Q: What surface does this antibody Fv cover on its target, a C1q domain-containing protein from Daphnia pulex?

Target: MDLRTGKFTAPRKGVYFFSFTGLLEFPSSSSFVYLGVLLYLNGERIGRGLVDAVNTVAGQNGPLTLQSTLNLKSGDEVWVEIDAISSRVELFDDDYHYTHFTGFLLEEEIVASL

Starting Fv: VH: QVQLKQSDAELVKPGASVKISCKASGYTSTDYHMHWVKQKPEQGLDWIGYIYLGNSFTKYNEKFKDKVTLTADKSSSTASMHLNSLTSEDSAVYFCKRSKNLEDYWGQGTTLTVSS VL: DILMTQSHKFMSTSVGDRVSITCKASQDIFPFVAWYQQKPGRSPKVLIYSIDNRYTGVPDRFTGSGSGTDFTLTISNVQSEDLTDYFCQQYYSTPYTFGVGTKLELK

A: The heavy chain (HC) covers the stretch around Gly43 and reaches Arg4 and Lys7. The light chain (LC) covers Tyr34, Arg45, Arg48 and Asp83 through Ser87. Numbering is sequential along each chain, and residues without an HC or LC label belong to the target. All structures and outcomes here come from computation, not measurement.

Q: What do HC Tyr50Trp and LC Pro31Phe do together?

A: The mutant ranks far lower than the start, with no reliable pose. HC Tyr50 only grazes Gly43 through Arg45, while LC Pro31 rests against Tyr34 and Leu50. Both replacements are bulkier, so either may crowd the interface.

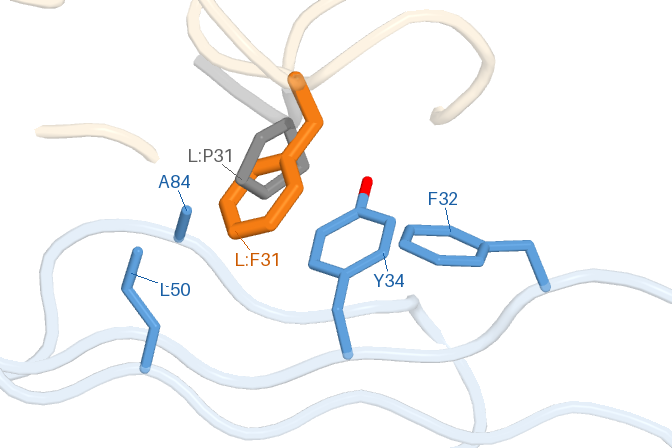
LC Pro31Phe near Tyr34 and Leu50, with the old side chain gray, the new one orange and target residues blue. These views use one predicted model apiece and draw its polar contacts as dashes; some don't hold up in repeat predictions, and the text doesn't count them.

Q: And LC Tyr91Glu with LC Tyr92Arg?

A: They are expected to reduce affinity sharply, and the model finds no convincing pose. Both tyrosines hydrogen-bond to Arg48 through their backbones, and LC Tyr91 also bonds to the Asp83 backbone. The new charges may clash with Asp83 and Arg48, respectively.

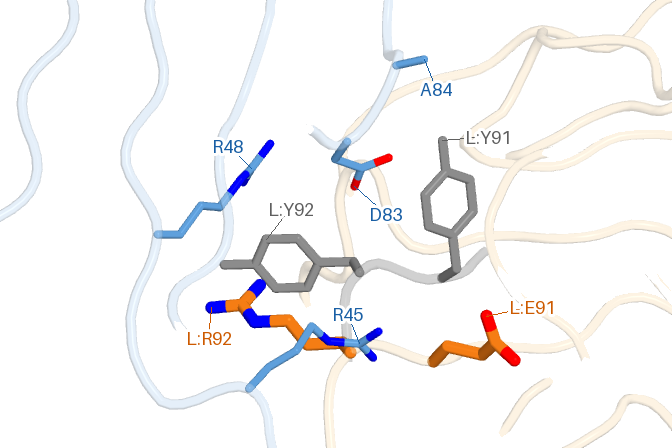
LC Tyr91Glu and LC Tyr92Arg near Arg45, Arg48 and Asp83.

Q: What about HC Asn101Ala?

A: It is much less likely to bind, by the model, and its placement is uncertain. The asparagine hydrogen-bonds to Asp2 and the backbones of Leu3 and Ile82. Alanine's methyl group cannot do that, which may matter in this setting.

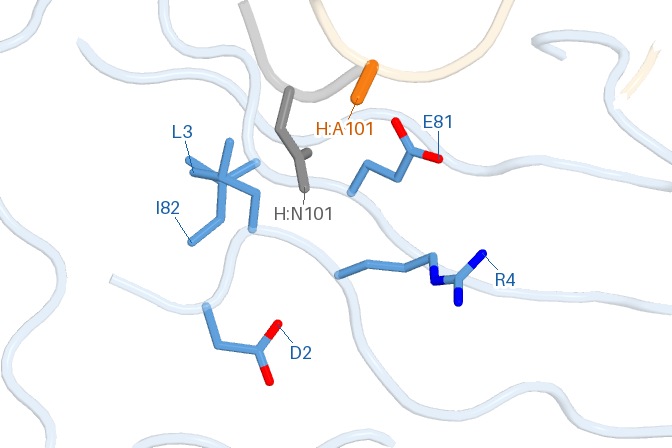
HC Asn101Ala near Asp2, Leu3 and Ile82.

Q: How do LC Ser50Trp and LC Tyr96Glu fare?

A: The pair ranks far lower, without a dependable pose. LC Ser50 nestles against Ala84 and Ile85, where tryptophan may not fit. LC Tyr96 lies against Arg45 and hydrogen-bonds to it. Either substitution could be responsible.

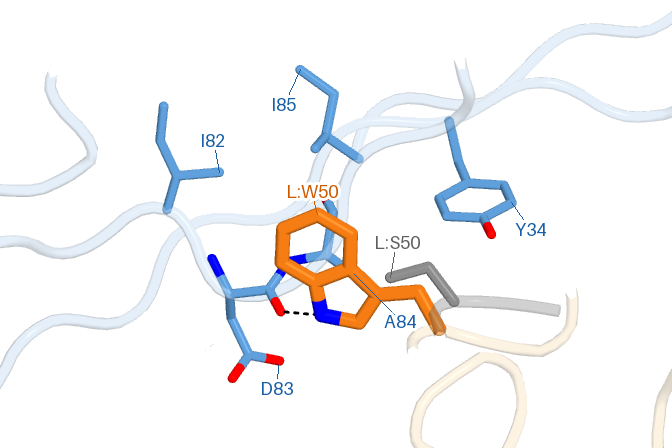
LC Ser50Trp near Tyr34, Ala84 and Ile85.

Q: What follows from HC Phe57Tyr with HC Leu102Met?

A: They are expected to reduce affinity greatly, and no trustworthy pose emerges. HC Phe57 covers Gly43 and Glu44, and HC Leu102 meets Asp83 through Ile85. Both substitutions are conservative, and these contacts do not explain the drop.

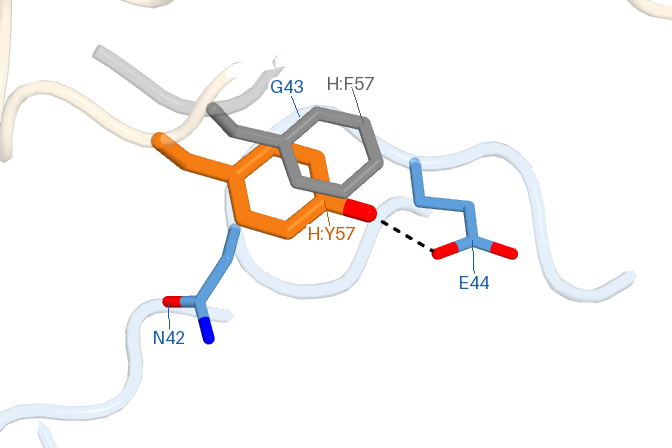
HC Phe57Tyr near Asn42, Gly43 and Glu44.

Q: And HC Asn55Ser?

A: It ranks higher and becomes the working design. Serine keeps the hydrogen bond to the Asn42 backbone and now also sits against that residue, perhaps because a shorter side chain allows a closer fit. Elsewhere, HC Asn101 loses its bond to Leu3.

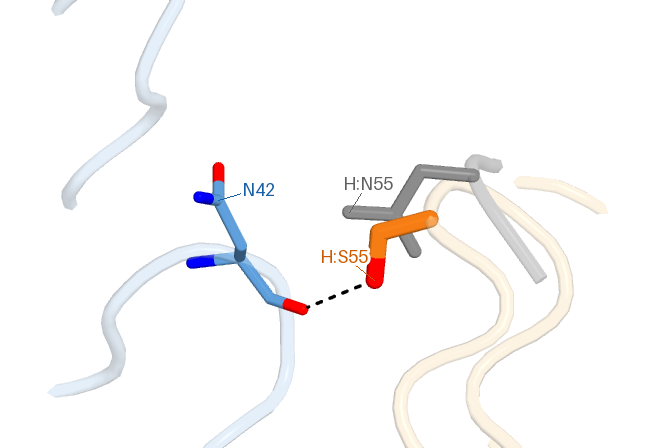
HC Asn55Ser beside Asn42.

Q: What happens with HC Tyr52Phe and LC Ser50Gly?

A: The mutant ranks about level with the working design and is not kept. Phenylalanine loses the hydrogen bond to Lys7 but still contacts Asn42, Gly43 and Trp79. Glycine gives up Ala84 and Ile85 while keeping a backbone bond to Tyr34. New interactions, including a salt bridge from HC Asp31 to Arg4, may compensate.

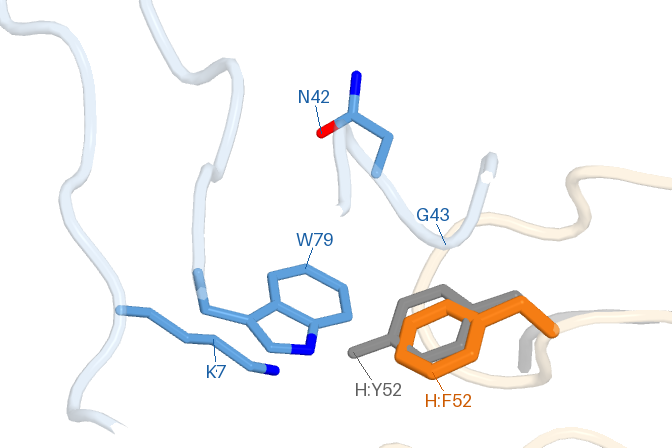
HC Tyr52Phe near Lys7, Gly43 and Trp79.

Q: What about HC Phe57Tyr with LC Tyr92Val?

A: Expected affinity is essentially unchanged, so the working design stays. The new HC tyrosine touches Gly43 as well as Glu44. Valine keeps the bond to Arg48 and adds one to Arg45, both through its backbone, so that ring appears dispensable. Tolerance of HC Tyr57 here casts suspicion on the earlier HC Leu102Met, without isolating it.

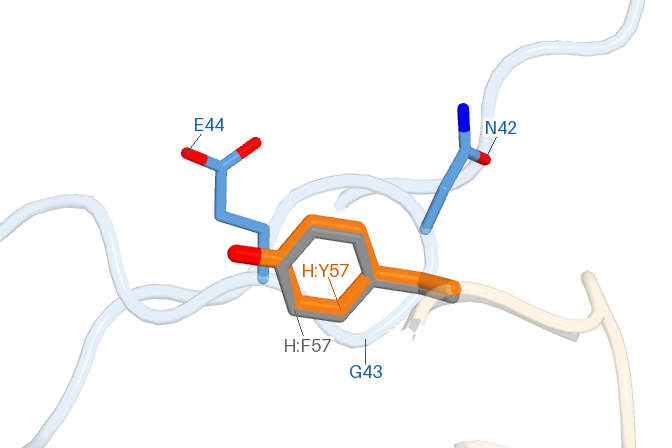
HC Phe57Tyr beside Asn42, Gly43 and Glu44.

Q: And HC Lys100Gln with HC Asn101Ala?

A: This mutant is more likely to bind, by the model, and becomes the working design. Neither new residue holds a lasting target contact, but HC Tyr32 gains Arg4 and HC Leu102 gains Leu3. Removing the lysine plausibly relieves repulsion from Arg4. The asparagine's bonding has already dwindled to the Ile82 backbone, which may explain why alanine is now tolerated.

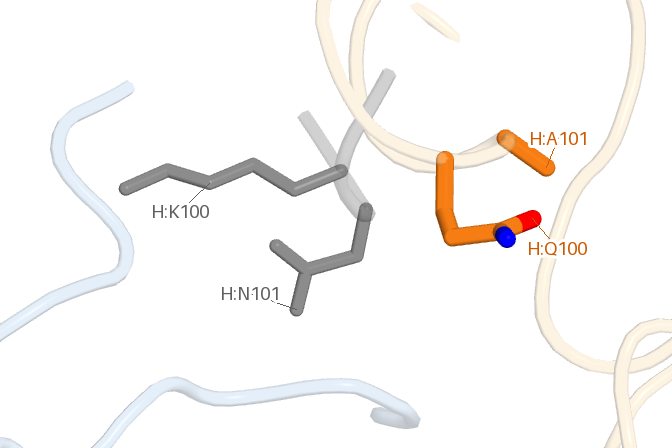
HC Lys100Gln and HC Asn101Ala, with the old binder laid onto the new pose and no target residue close enough to draw.

Q: What does LC Tyr96Phe do?

A: It ranks far lower than the working design. Without the hydroxyl, the hydrogen bond to Arg45 disappears and the ring has no stable target contact. HC Tyr52 also loses its bond to Lys7, suggesting that this hydroxyl helps position the whole Fv.

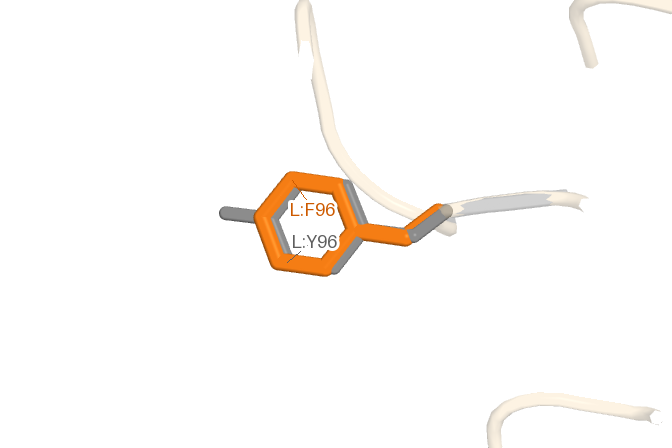
LC Tyr96Phe, with the old binder laid onto the new pose and no target residue close enough to draw.

Q: How about LC Pro31Val?

A: It is expected to reduce affinity. Valine keeps Tyr34 but loses Leu50, and neighboring LC Phe30 loses Phe32 and Tyr34 on the target. Proline's rigid ring probably shapes this loop for the hydrophobic patch, consistent with the earlier result involving phenylalanine here.

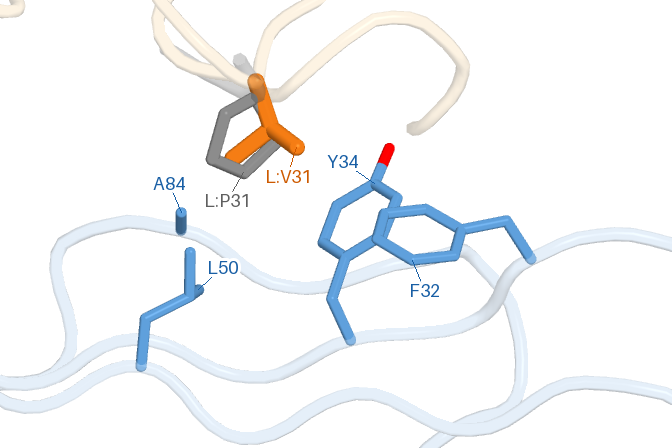
LC Pro31Val near Phe32, Tyr34 and Leu50.

Q: And LC Phe30Leu with LC Thr94Glu?

A: Together they are expected to enhance affinity, and both enter the working design. Leucine only brushes Tyr34 and Leu50, whereas phenylalanine lies against Phe32 and Tyr34. Glutamate forms a salt bridge with Arg45, where threonine has no persistent contact. That charge pairing is a plausible cause, though neither substitution is tested alone.

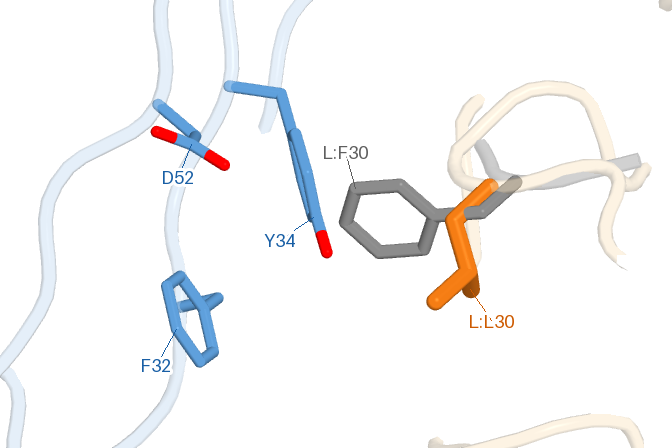
LC Phe30Leu near the target's Phe32, Tyr34 and Asp52.

Q: What comes of LC Asn53Asp?

A: The mutant ranks lower. Asparagine hydrogen-bonds to the Ile85 backbone and contacts Ser86 and Ser87, while aspartate hardly reaches this stretch. Unlike an amide, a carboxylate cannot donate a hydrogen bond, which may explain the loss. The salt bridge from LC Glu94 to Arg45 also goes.

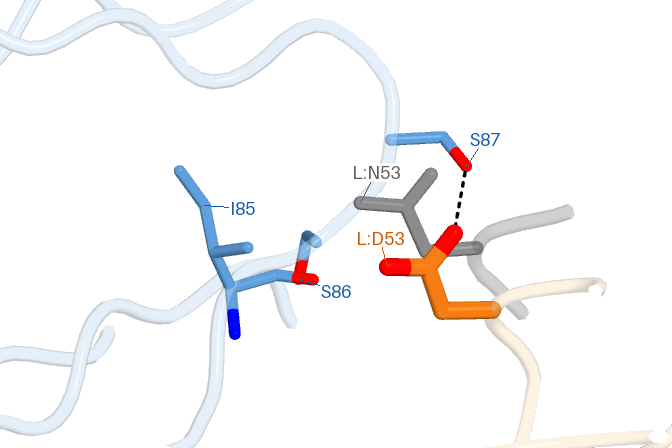
LC Asn53Asp beside Ile85, Ser86 and Ser87.

Q: And LC Asn53Leu?

A: It is less likely to bind, by the model. Leucine fits against Ile85, Ser86 and Ser87 but lacks the hydrogen bond. Both replacements therefore point to a need for a donor here.

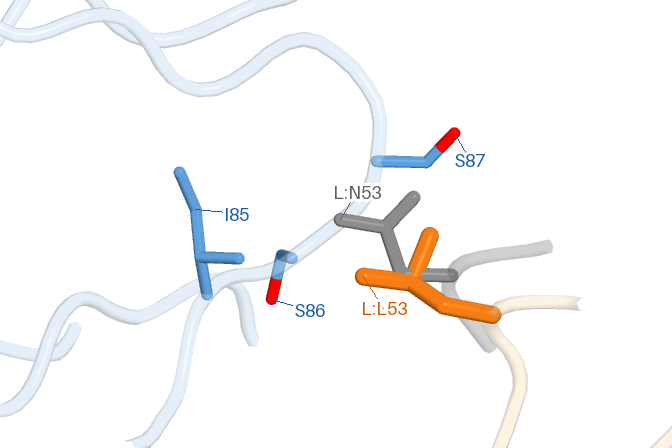
LC Asn53Leu beside Ile85, Ser86 and Ser87.

Q: What about HC Leu102Ile with LC Asp52Gln?

A: The pair ranks far lower. Isoleucine keeps Asp83 but trades Leu3 and Ile82 for Met1. Glutamine loses the aspartate's bond to the Ser87 backbone, and LC Ser50 comes away from Ala84 and Ile85. Altered branching or added length could each disturb the fit along this strand.

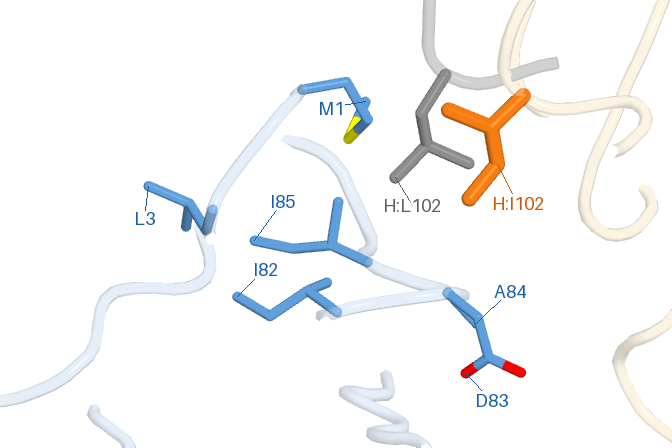
HC Leu102Ile near Met1, Leu3, Ile82 and Asp83.

Q: How does LC Phe32Asn fare?

A: It ranks about the same and is not carried forward. The ring's packing against Arg48, Asp83 and Ala84 gives way to hydrogen bonds with Arg48 and Asp83, apparently an even exchange.

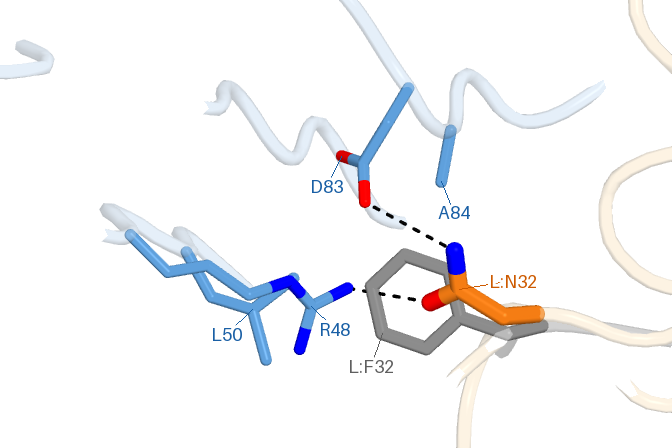
LC Phe32Asn near Arg48, Asp83 and Ala84.

Q: Which design ranks highest overall?

A: The one carrying HC Asn55Ser, HC Lys100Gln, HC Asn101Ala, LC Phe30Leu and LC Thr94Glu. It ranks far above the start, and its interface is predicted with confidence.

Final Fv: VH: QVQLKQSDAELVKPGASVKISCKASGYTSTDYHMHWVKQKPEQGLDWIGYIYLGSSFTKYNEKFKDKVTLTADKSSSTASMHLNSLTSEDSAVYFCKRSQALEDYWGQGTTLTVSS VL: DILMTQSHKFMSTSVGDRVSITCKASQDILPFVAWYQQKPGRSPKVLIYSIDNRYTGVPDRFTGSGSGTDFTLTISNVQSEDLTDYFCQQYYSEPYTFGVGTKLELK

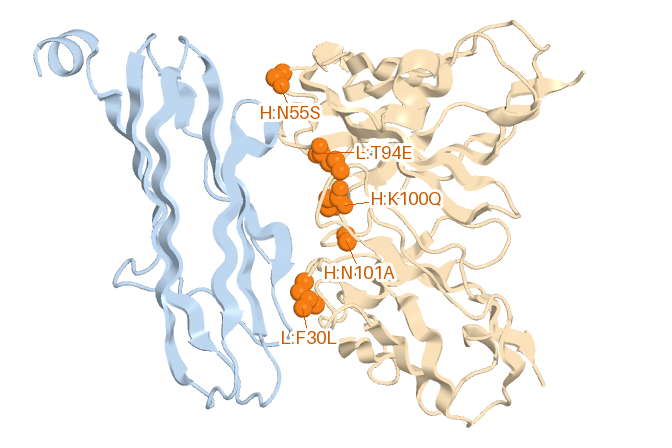
The final complex, with the target pale blue, the binder pale orange and side chains that differ from the start as orange spheres.

Q: What does this target want from a binder?

A: At Arg45, the predictions favor the hydroxyl of LC Tyr96 and, less certainly, the negative charge of LC Glu94. Along Ile85 through Ser87 they favor a hydrogen-bond donor at LC 53 and probably a small residue at LC 50. LC Pro31 suits Tyr34 and Leu50, while a short polar side chain at HC 55 suits Asn42. Aromatic rings at HC 52 and HC 57 cover the Gly43 region, and LC 32 accepts either a ring or an amide.

Evidence from paired substitutions suggests keeping HC Leu102, LC Asp52 and LC Tyr91. It also argues against positive charge at HC 100 near Arg4, added bulk at LC 31 or LC 50, and charging LC 91 and LC 92 together.